# Side-chain replacements in a minibinder against a DUF721 domain-containing protein

The surface covered by this binder lay near the N-terminus of a DUF721 domain-containing protein from unclassified Ignavibacteria. It was mostly helical, with hydrophobic side chains bordered by charged residues and stretches of loop.

Target sequence: MRSYKIKSIAELLASEPGLRKINSFIKNNEVIEKFYEIFPAFEKIAEPQKVERKVLLLKVENPAWRNELFLQKEKLVEKINEFFGEKRINYLKLVG

Starting binder, an 86-residue helical miniprotein: MSNKEIARKIKEALDKVKAWEKKYLDAGIKDPELRAETKRLIREAFAKAKAEMREAFGAGNYEGVVEAAEQFVEDKAEIVGEALSQ

Predicted starting complex, target first:
């Protein structure tokens, strides 16, 4: 029955279960792409590596900066999600 | 090609699909049966494109995802063009 009830293509793309992983792939890589637009001050301090299951992996080589960003993790997540106007990230993982 | 570049290409192709849908929703296909048939054909083309995109993505063939999305844009344009030629 659904095959004979026409939804708009835009509705199908947004809601289609088979495309959910592709949409996540796009959105996750947007976080990487826009990271320094969101956080210009981090350009030589932190490098976004990947997003998986809404976890952003962030490489921070300097231990003092890694500790500082760890203390602010929740604020960083909030700023990312505010930038996109939706929840893109649930958690930030810091590595050296 | 980096994952960022691949993701951008996939998004661009999908945005074309959305732009063409917006443009062609008001195409003025006036016969109700022709409109219904046109929408049915578009739904079938979308089902084919979806299957191809899922398969390509699952295999790590991200360029194949782009190709399938672009083929859907072409298929939709052909289906709507045929309907408008009435």
């Amino acid at each position: 029955m659904r095959s004979y009830k026409i939804k708009s293509i835009a509705e199908l793309l947004a809601s289609e279960p088979g495309l959910r992983k592709i949409n996540s792939f796009i959105k996750n890589n947007e976080v990487i792409e826009k990271f320094y637009e969101i956080f210009p001050a981090f350009e030589k301090i932190a490098e976004p590596q990947k997003v998986e299951r809404k976890v952003l992996l962030l490489k921070v080589e300097n231990p003092a900066w890694r500790n500082e960003l760890f203390l602010q993790k929740e604020k960083l997540v909030e700023k990312i999600n505010e930038f996109f106007g939706e929840k893109r990230i649930n958690y930030l993982k810091l590595v050296g | 090609m980096s994952n960022k570049e691949i993701a951008r290409k996939i998004k661009e192709a999908l945005d074309k699909v959305k732009a063409w849908e917006k443009k062609y929703l008001d195409a003025g296909i006036k016969d109700p049966e022709l409109r219904a048939e046109t929408k049915r054909l578009i739904r079938e083309a979308f089902a084919k494109a979806k299957a191809e995109m899922r398969e390509a993505f699952g295999a790590g063939n991200y360029e194949g995802v782009v190709e399938a999305a672009e083929q859907f844009v072409e298929d939709k344009a052909e289906i709507v063009g045929e309907a408008l030629s009435q």

All structures and binding outcomes described here were computed, not measured. Each round made one replacement in the parent, meaning the best design up to that point.

## Round 1: A7L

Under A7L, the predicted interface became weaker, and the parent was retained. Ala7, in binder helix 1, had rested against target Phe25 and Asn29. With leucine, no reliable binding arrangement emerged, suggesting too little room for a larger side chain.

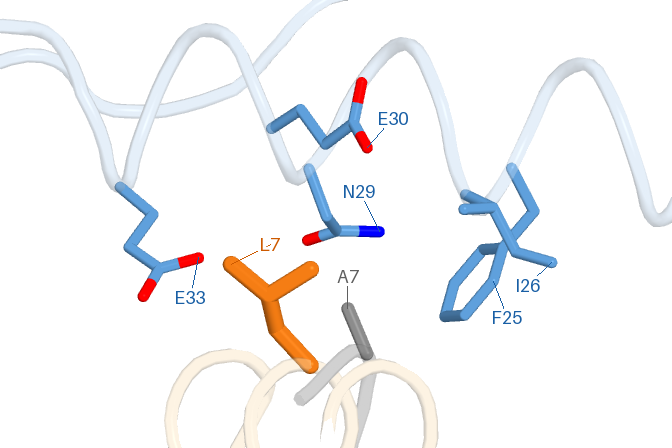
A7L beside target Phe25, Ile26 and Asn29, with the old side chain gray, the new one orange and target residues blue. Each close-up shows one of several predicted models, with close polar atoms joined by dashes; the discussion ignores those that don't recur across predictions.

## Round 2: E21Y

The computed effect of E21Y on binding was roughly neutral, so glutamate stayed. In helix 1, Glu21 had touched target Ser8 and Ile9 and hydrogen-bonded to the Ile9 backbone. Tyrosine lay against target Ile6 and Ile9 without that bond, while binder Tyr62, Val65 and Phe72 lost contacts. The ring's packing may have offset these losses.

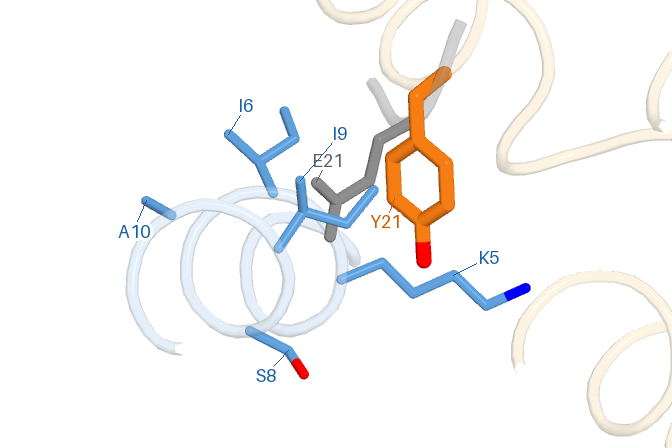
E21Y with target Ile6, Ser8 and Ile9.

## Round 3: A7M

Once A7M was introduced, the modelled interaction weakened, and alanine was kept. Methionine is unbranched and more flexible than leucine, yet this binder could not be placed with confidence either. Size was therefore the likely difficulty beside target Phe25 and Asn29.

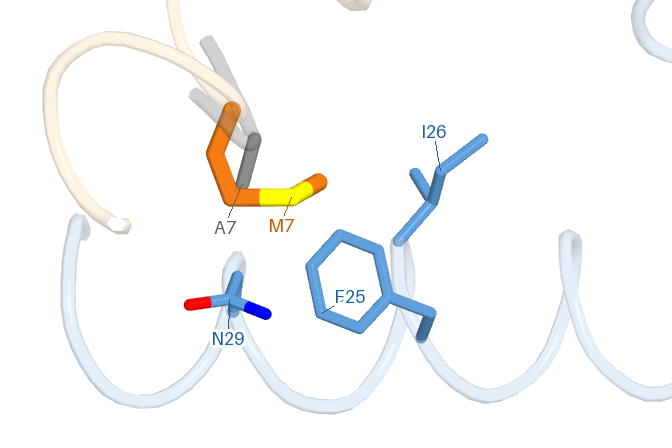
A7M with target Phe25, Ile26 and Asn29.

## Round 4: I10V

The binder carrying I10V underperformed the parent in predicted binding and was set aside. Ile10, in helix 1, had packed against target Phe25 and Ile26, whereas valine left the binding arrangement uncertain. Being one carbon smaller, it may have underfilled this hydrophobic site.

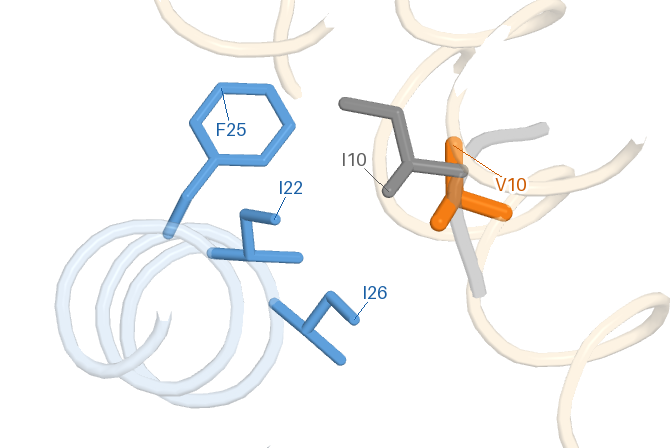
I10V with target Ile22, Phe25 and Ile26.

## Round 5: K4V

The K4V change seemed to help predicted binding greatly, and this variant became the parent. Lys4, early in helix 1, had contacted target Ile32 and Glu33. Valine kept both and added target Asn29, although binder Tyr62 lost contact with target Phe25. A compact nonpolar group plausibly fitted against the target helix better than a long, mobile, charged one.

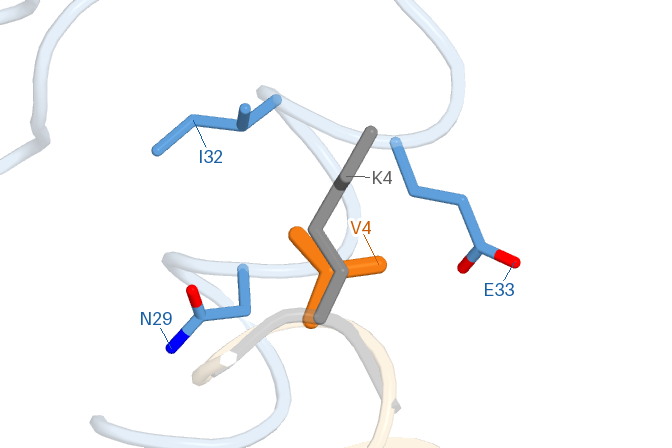
K4V with target Asn29, Ile32 and Glu33.

## Round 6: K39M

Computationally, the binder carrying K39M bound comparably to the parent and was not adopted. Lys39, in helix 2, had only grazed target Tyr4. Methionine made no lasting contact, while binder Arg43 reached target Ile6. The charge at this peripheral position apparently mattered little.

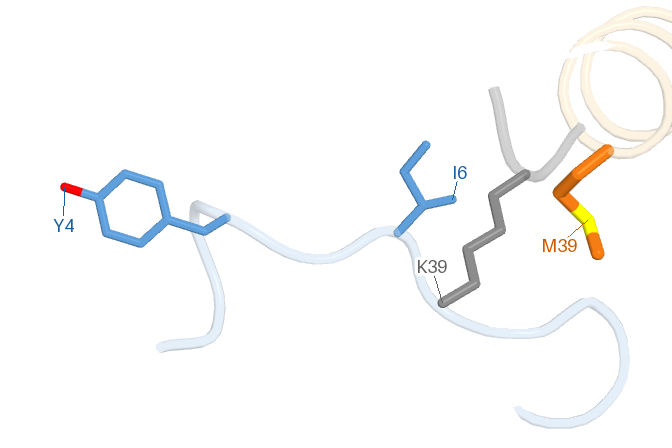
K39M with target Tyr4 and Ile6.

## Round 7: F57Y

Under F57Y, the modelled interface became weaker, so phenylalanine remained. Either ring, projecting from helix 2, lay against target Lys21, Ile22 and Phe25, so the contacts did not explain the difference. One possibility was the cost of partly burying tyrosine's hydroxyl without a hydrogen-bond partner.

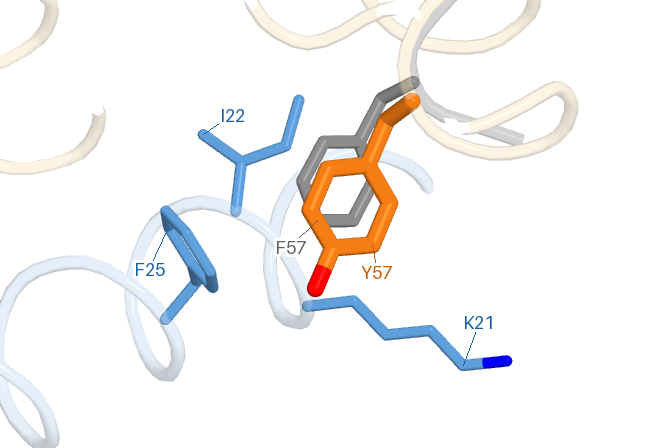
F57Y with target Lys21, Ile22 and Phe25.

## Round 8: I42Q

The effect of I42Q on predicted binding was positive, and the replacement was carried forward. Neither side chain at this helix 2 position touched the target steadily in this comparison. Glutamine is polar and lacks isoleucine's branch next to the backbone, so it may have acted through the binder's own helix.

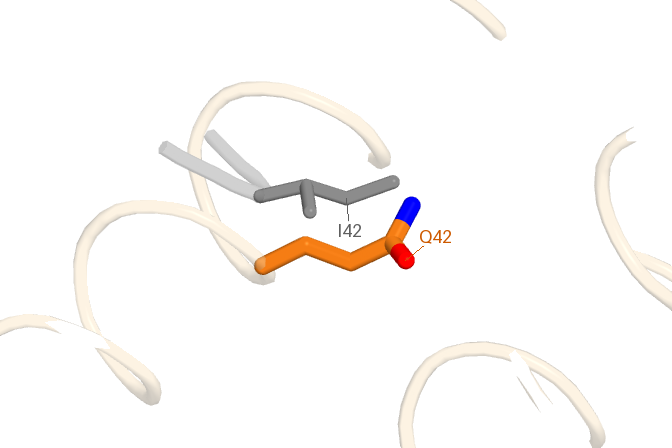
I42Q, with no target residue near enough to be drawn.

## Round 9: N3T

Once N3T was introduced, the computed interaction weakened sharply, and the parent stood. Like Asn3 at the start of helix 1, threonine contacted target Phe25. It added a hydrogen bond to target Asn29, and binder Glu21 gained one to the target Ile9 backbone, but binder Leu14 lost its packing against Ile9. Threonine's branch next to the backbone may have altered how the helix sat, at a cost the new bonds did not repay.

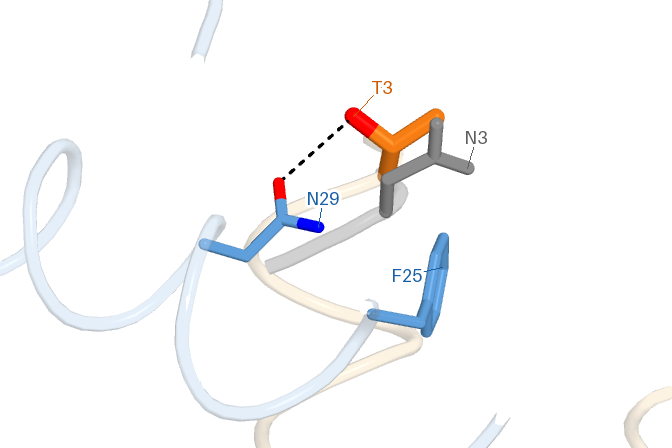
N3T with target Phe25 and Asn29.

## Round 10: L14P

The binder carrying L14P fell far below the parent in predicted binding and was discarded. Leu14, midway along helix 1, had packed against target Ile9 and Leu13. Proline gave no dependable model of the complex. Lacking a backbone amide hydrogen, it probably disrupted the helix as well as removing leucine's hydrophobic surface.

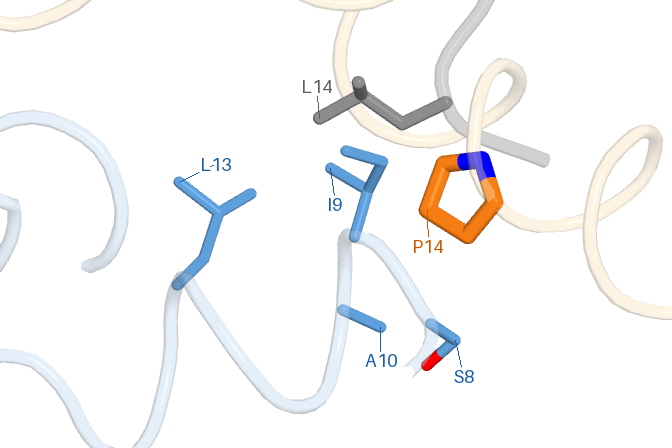
L14P with target Ile9, Ala10 and Leu13.

## Round 11: R54V

The R54V change seemed to help modelled binding and was kept. Both arginine and valine, in helix 2, lay against target Gly18, but binder Phe46 now also reached target Leu19. Glycine has no side chain, and a short partner opposite it may have let the neighboring hydrophobic surfaces settle together.

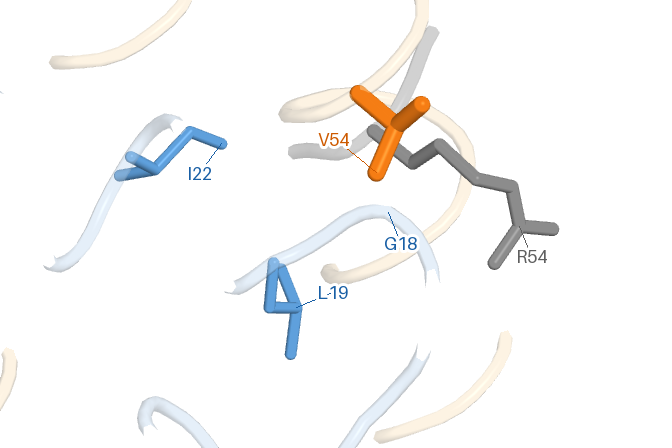
R54V with target Gly18, Leu19 and Ile22.

## Round 12: E21G

Computationally, the binder carrying E21G bound less favorably than the parent and was dropped. Glu21 had only brushed target Ile6 in this parent, and glycine had no steady partner, yet the binder shifted. Among other changes, its Val17 moved from target Ile9 to Leu13, its Val4 left target Asn29 and its Phe46 left target Leu19. Glycine's flexibility may have loosened helix 1, which would also fit the tolerance of tyrosine here.

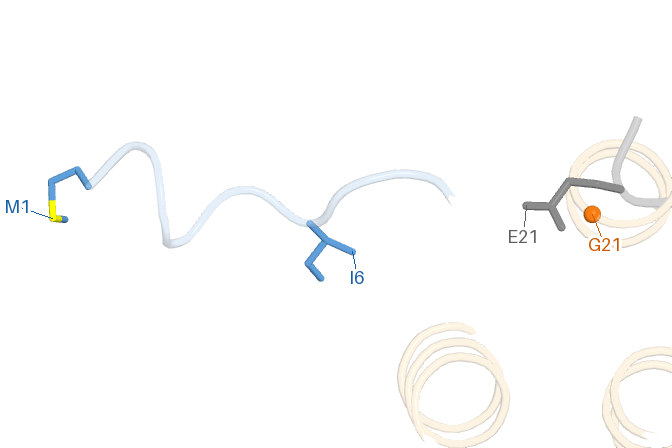
E21G with target Met1 and Ile6.

## Round 13: K76M

Under K76M, the predicted interface became stronger, giving a new parent. Neither residue at this helix 3 position held contact with the target, so the effect was presumably indirect. Binder Lys18 gained target Ala10 and Leu13, and binder Glu21 gained target Ser8. Meanwhile, binder Val17 and Val54 parted from target Ile9 and Gly18, respectively.

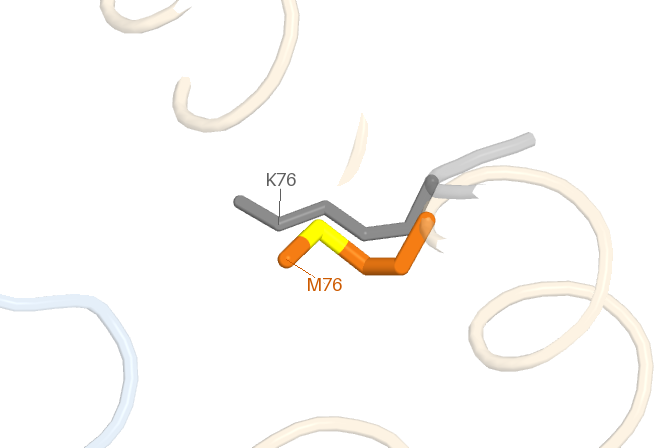
K76M, with no target residue within drawing range.

## Round 14: I10F

The computed effect of I10F on binding was negative, and isoleucine stayed. Ile10 had contacted target Ile26, and the ring also reached target Ile22. However, binder Ala7 moved from target Phe25 to Ile26, which binder Lys11 no longer touched. Together with I10V, this suggested a site sized for isoleucine.

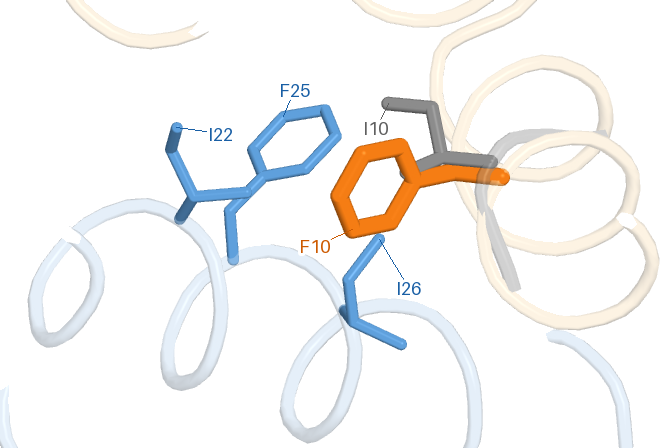
I10F with target Ile22, Phe25 and Ile26.

## Round 15: F46V

Once F46V was introduced, the modelled interaction weakened greatly, and the parent was retained. From helix 2, Phe46 had spanned target Leu12, Leu13, Glu16 and Leu19. Valine merely skimmed target Ile6, Lys7, Ile9 and Leu12. Contacts rearranged elsewhere too, with binder Glu21 losing its hydrogen bond to the target Ala10 backbone. The broad ring had probably served as an anchor that valine was too small to provide.

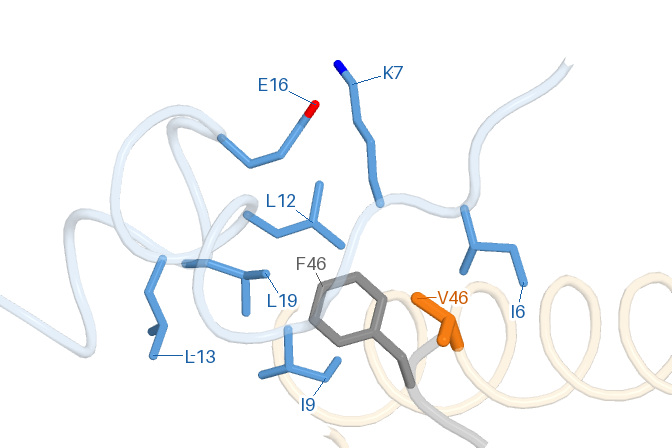
F46V with target Ile9, Leu12, Leu13, Glu16 and Leu19.

## Round 16: F72L

The binder carrying F72L roughly matched the parent in predicted binding and was not taken forward. Phe72, in helix 3, had touched target Ile9, whereas leucine made no stable contact. Binder Phe46 picked up that same target residue, perhaps compensating.

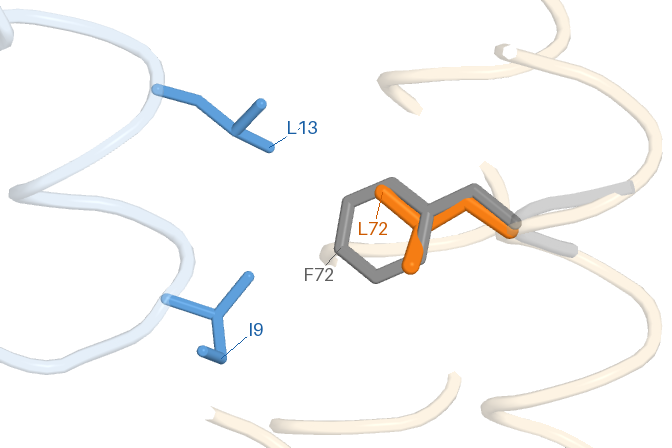
F72L with target Ile9 and Leu13.

## Round 17: N3F

The N3F change seemed to do little to computed binding, so asparagine remained. Both side chains met target Phe25, and the ring found no additional partner. Its tolerance suggested that threonine's difficulty here had been one of shape more than size.

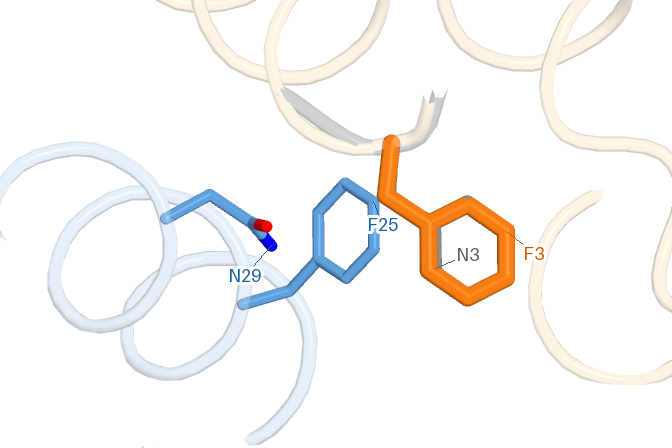
N3F with target Phe25 and Asn29.

## Round 18: D15E

Computationally, the binder carrying D15E bound comparably to the parent, which was kept. The replacement lengthened an acidic side chain in helix 1, and neither version engaged the target steadily. A salt bridge appeared between binder Lys11 and target Glu30 without evident benefit, possibly because water competes for such charges.

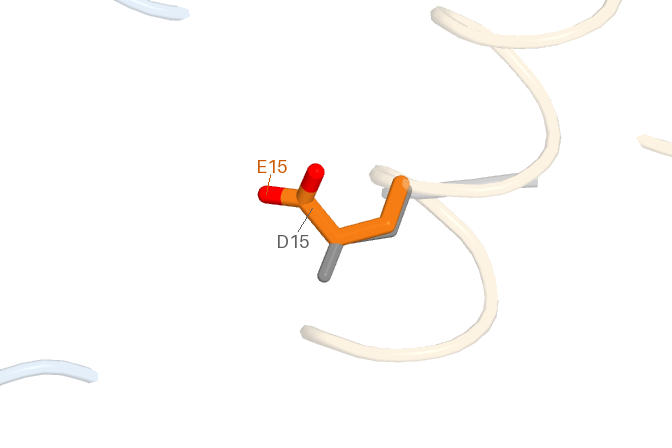
D15E, with no target residue close enough to show.

## The resulting design

The best design combined K4V, I42Q, R54V and K76M, and was predicted to bind far better than the starting binder.

Final sequence: MSNVEIARKIKEALDKVKAWEKKYLDAGIKDPELRAETKRLQREAFAKAKAEMVEAFGAGNYEGVVEAAEQFVEDMAEIVGEALSQ

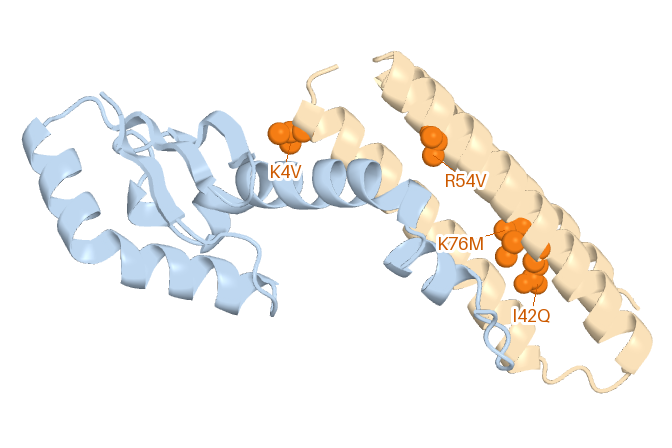
The final complex, with the target pale blue, the binder pale orange and side chains that differ from the start as orange spheres.

## What this target wants from a binder

The predictions favored closely fitted nonpolar side chains along the target's helices. On binder helix 1, this meant a compact Val4 against target Asn29, Ile32 and Glu33, a small Ala7 against target Phe25, a medium-sized Ile10 against target Ile26, and Leu14 against target Leu13. Helix 2 supplied aromatic rings, with Phe46 covering target Leu12, Leu13 and Leu19, and Phe57 covering target Lys21, Ile22 and Phe25.

Polar contacts bordered this core in the final model. Binder Arg8 and Lys50, neither of which was varied, formed salt bridges with target Glu33 and Glu16, respectively. Binder Glu21 hydrogen-bonded to the target backbone at Ile9 and Ala10. The predictions also favored binder Gln42, which touched target Ile9 in the final model, along with Val54 and Met76, whose benefits may have been indirect.

They disfavored enlarging binder Ala7, changing the size of Ile10, shrinking Phe46, adding a hydroxyl to Phe57, and placing threonine at position 3, proline at 14 or glycine at 21. Overall, matched side-chain shapes on intact helices appeared to serve predicted binding better than an extra hydrogen bond or salt bridge.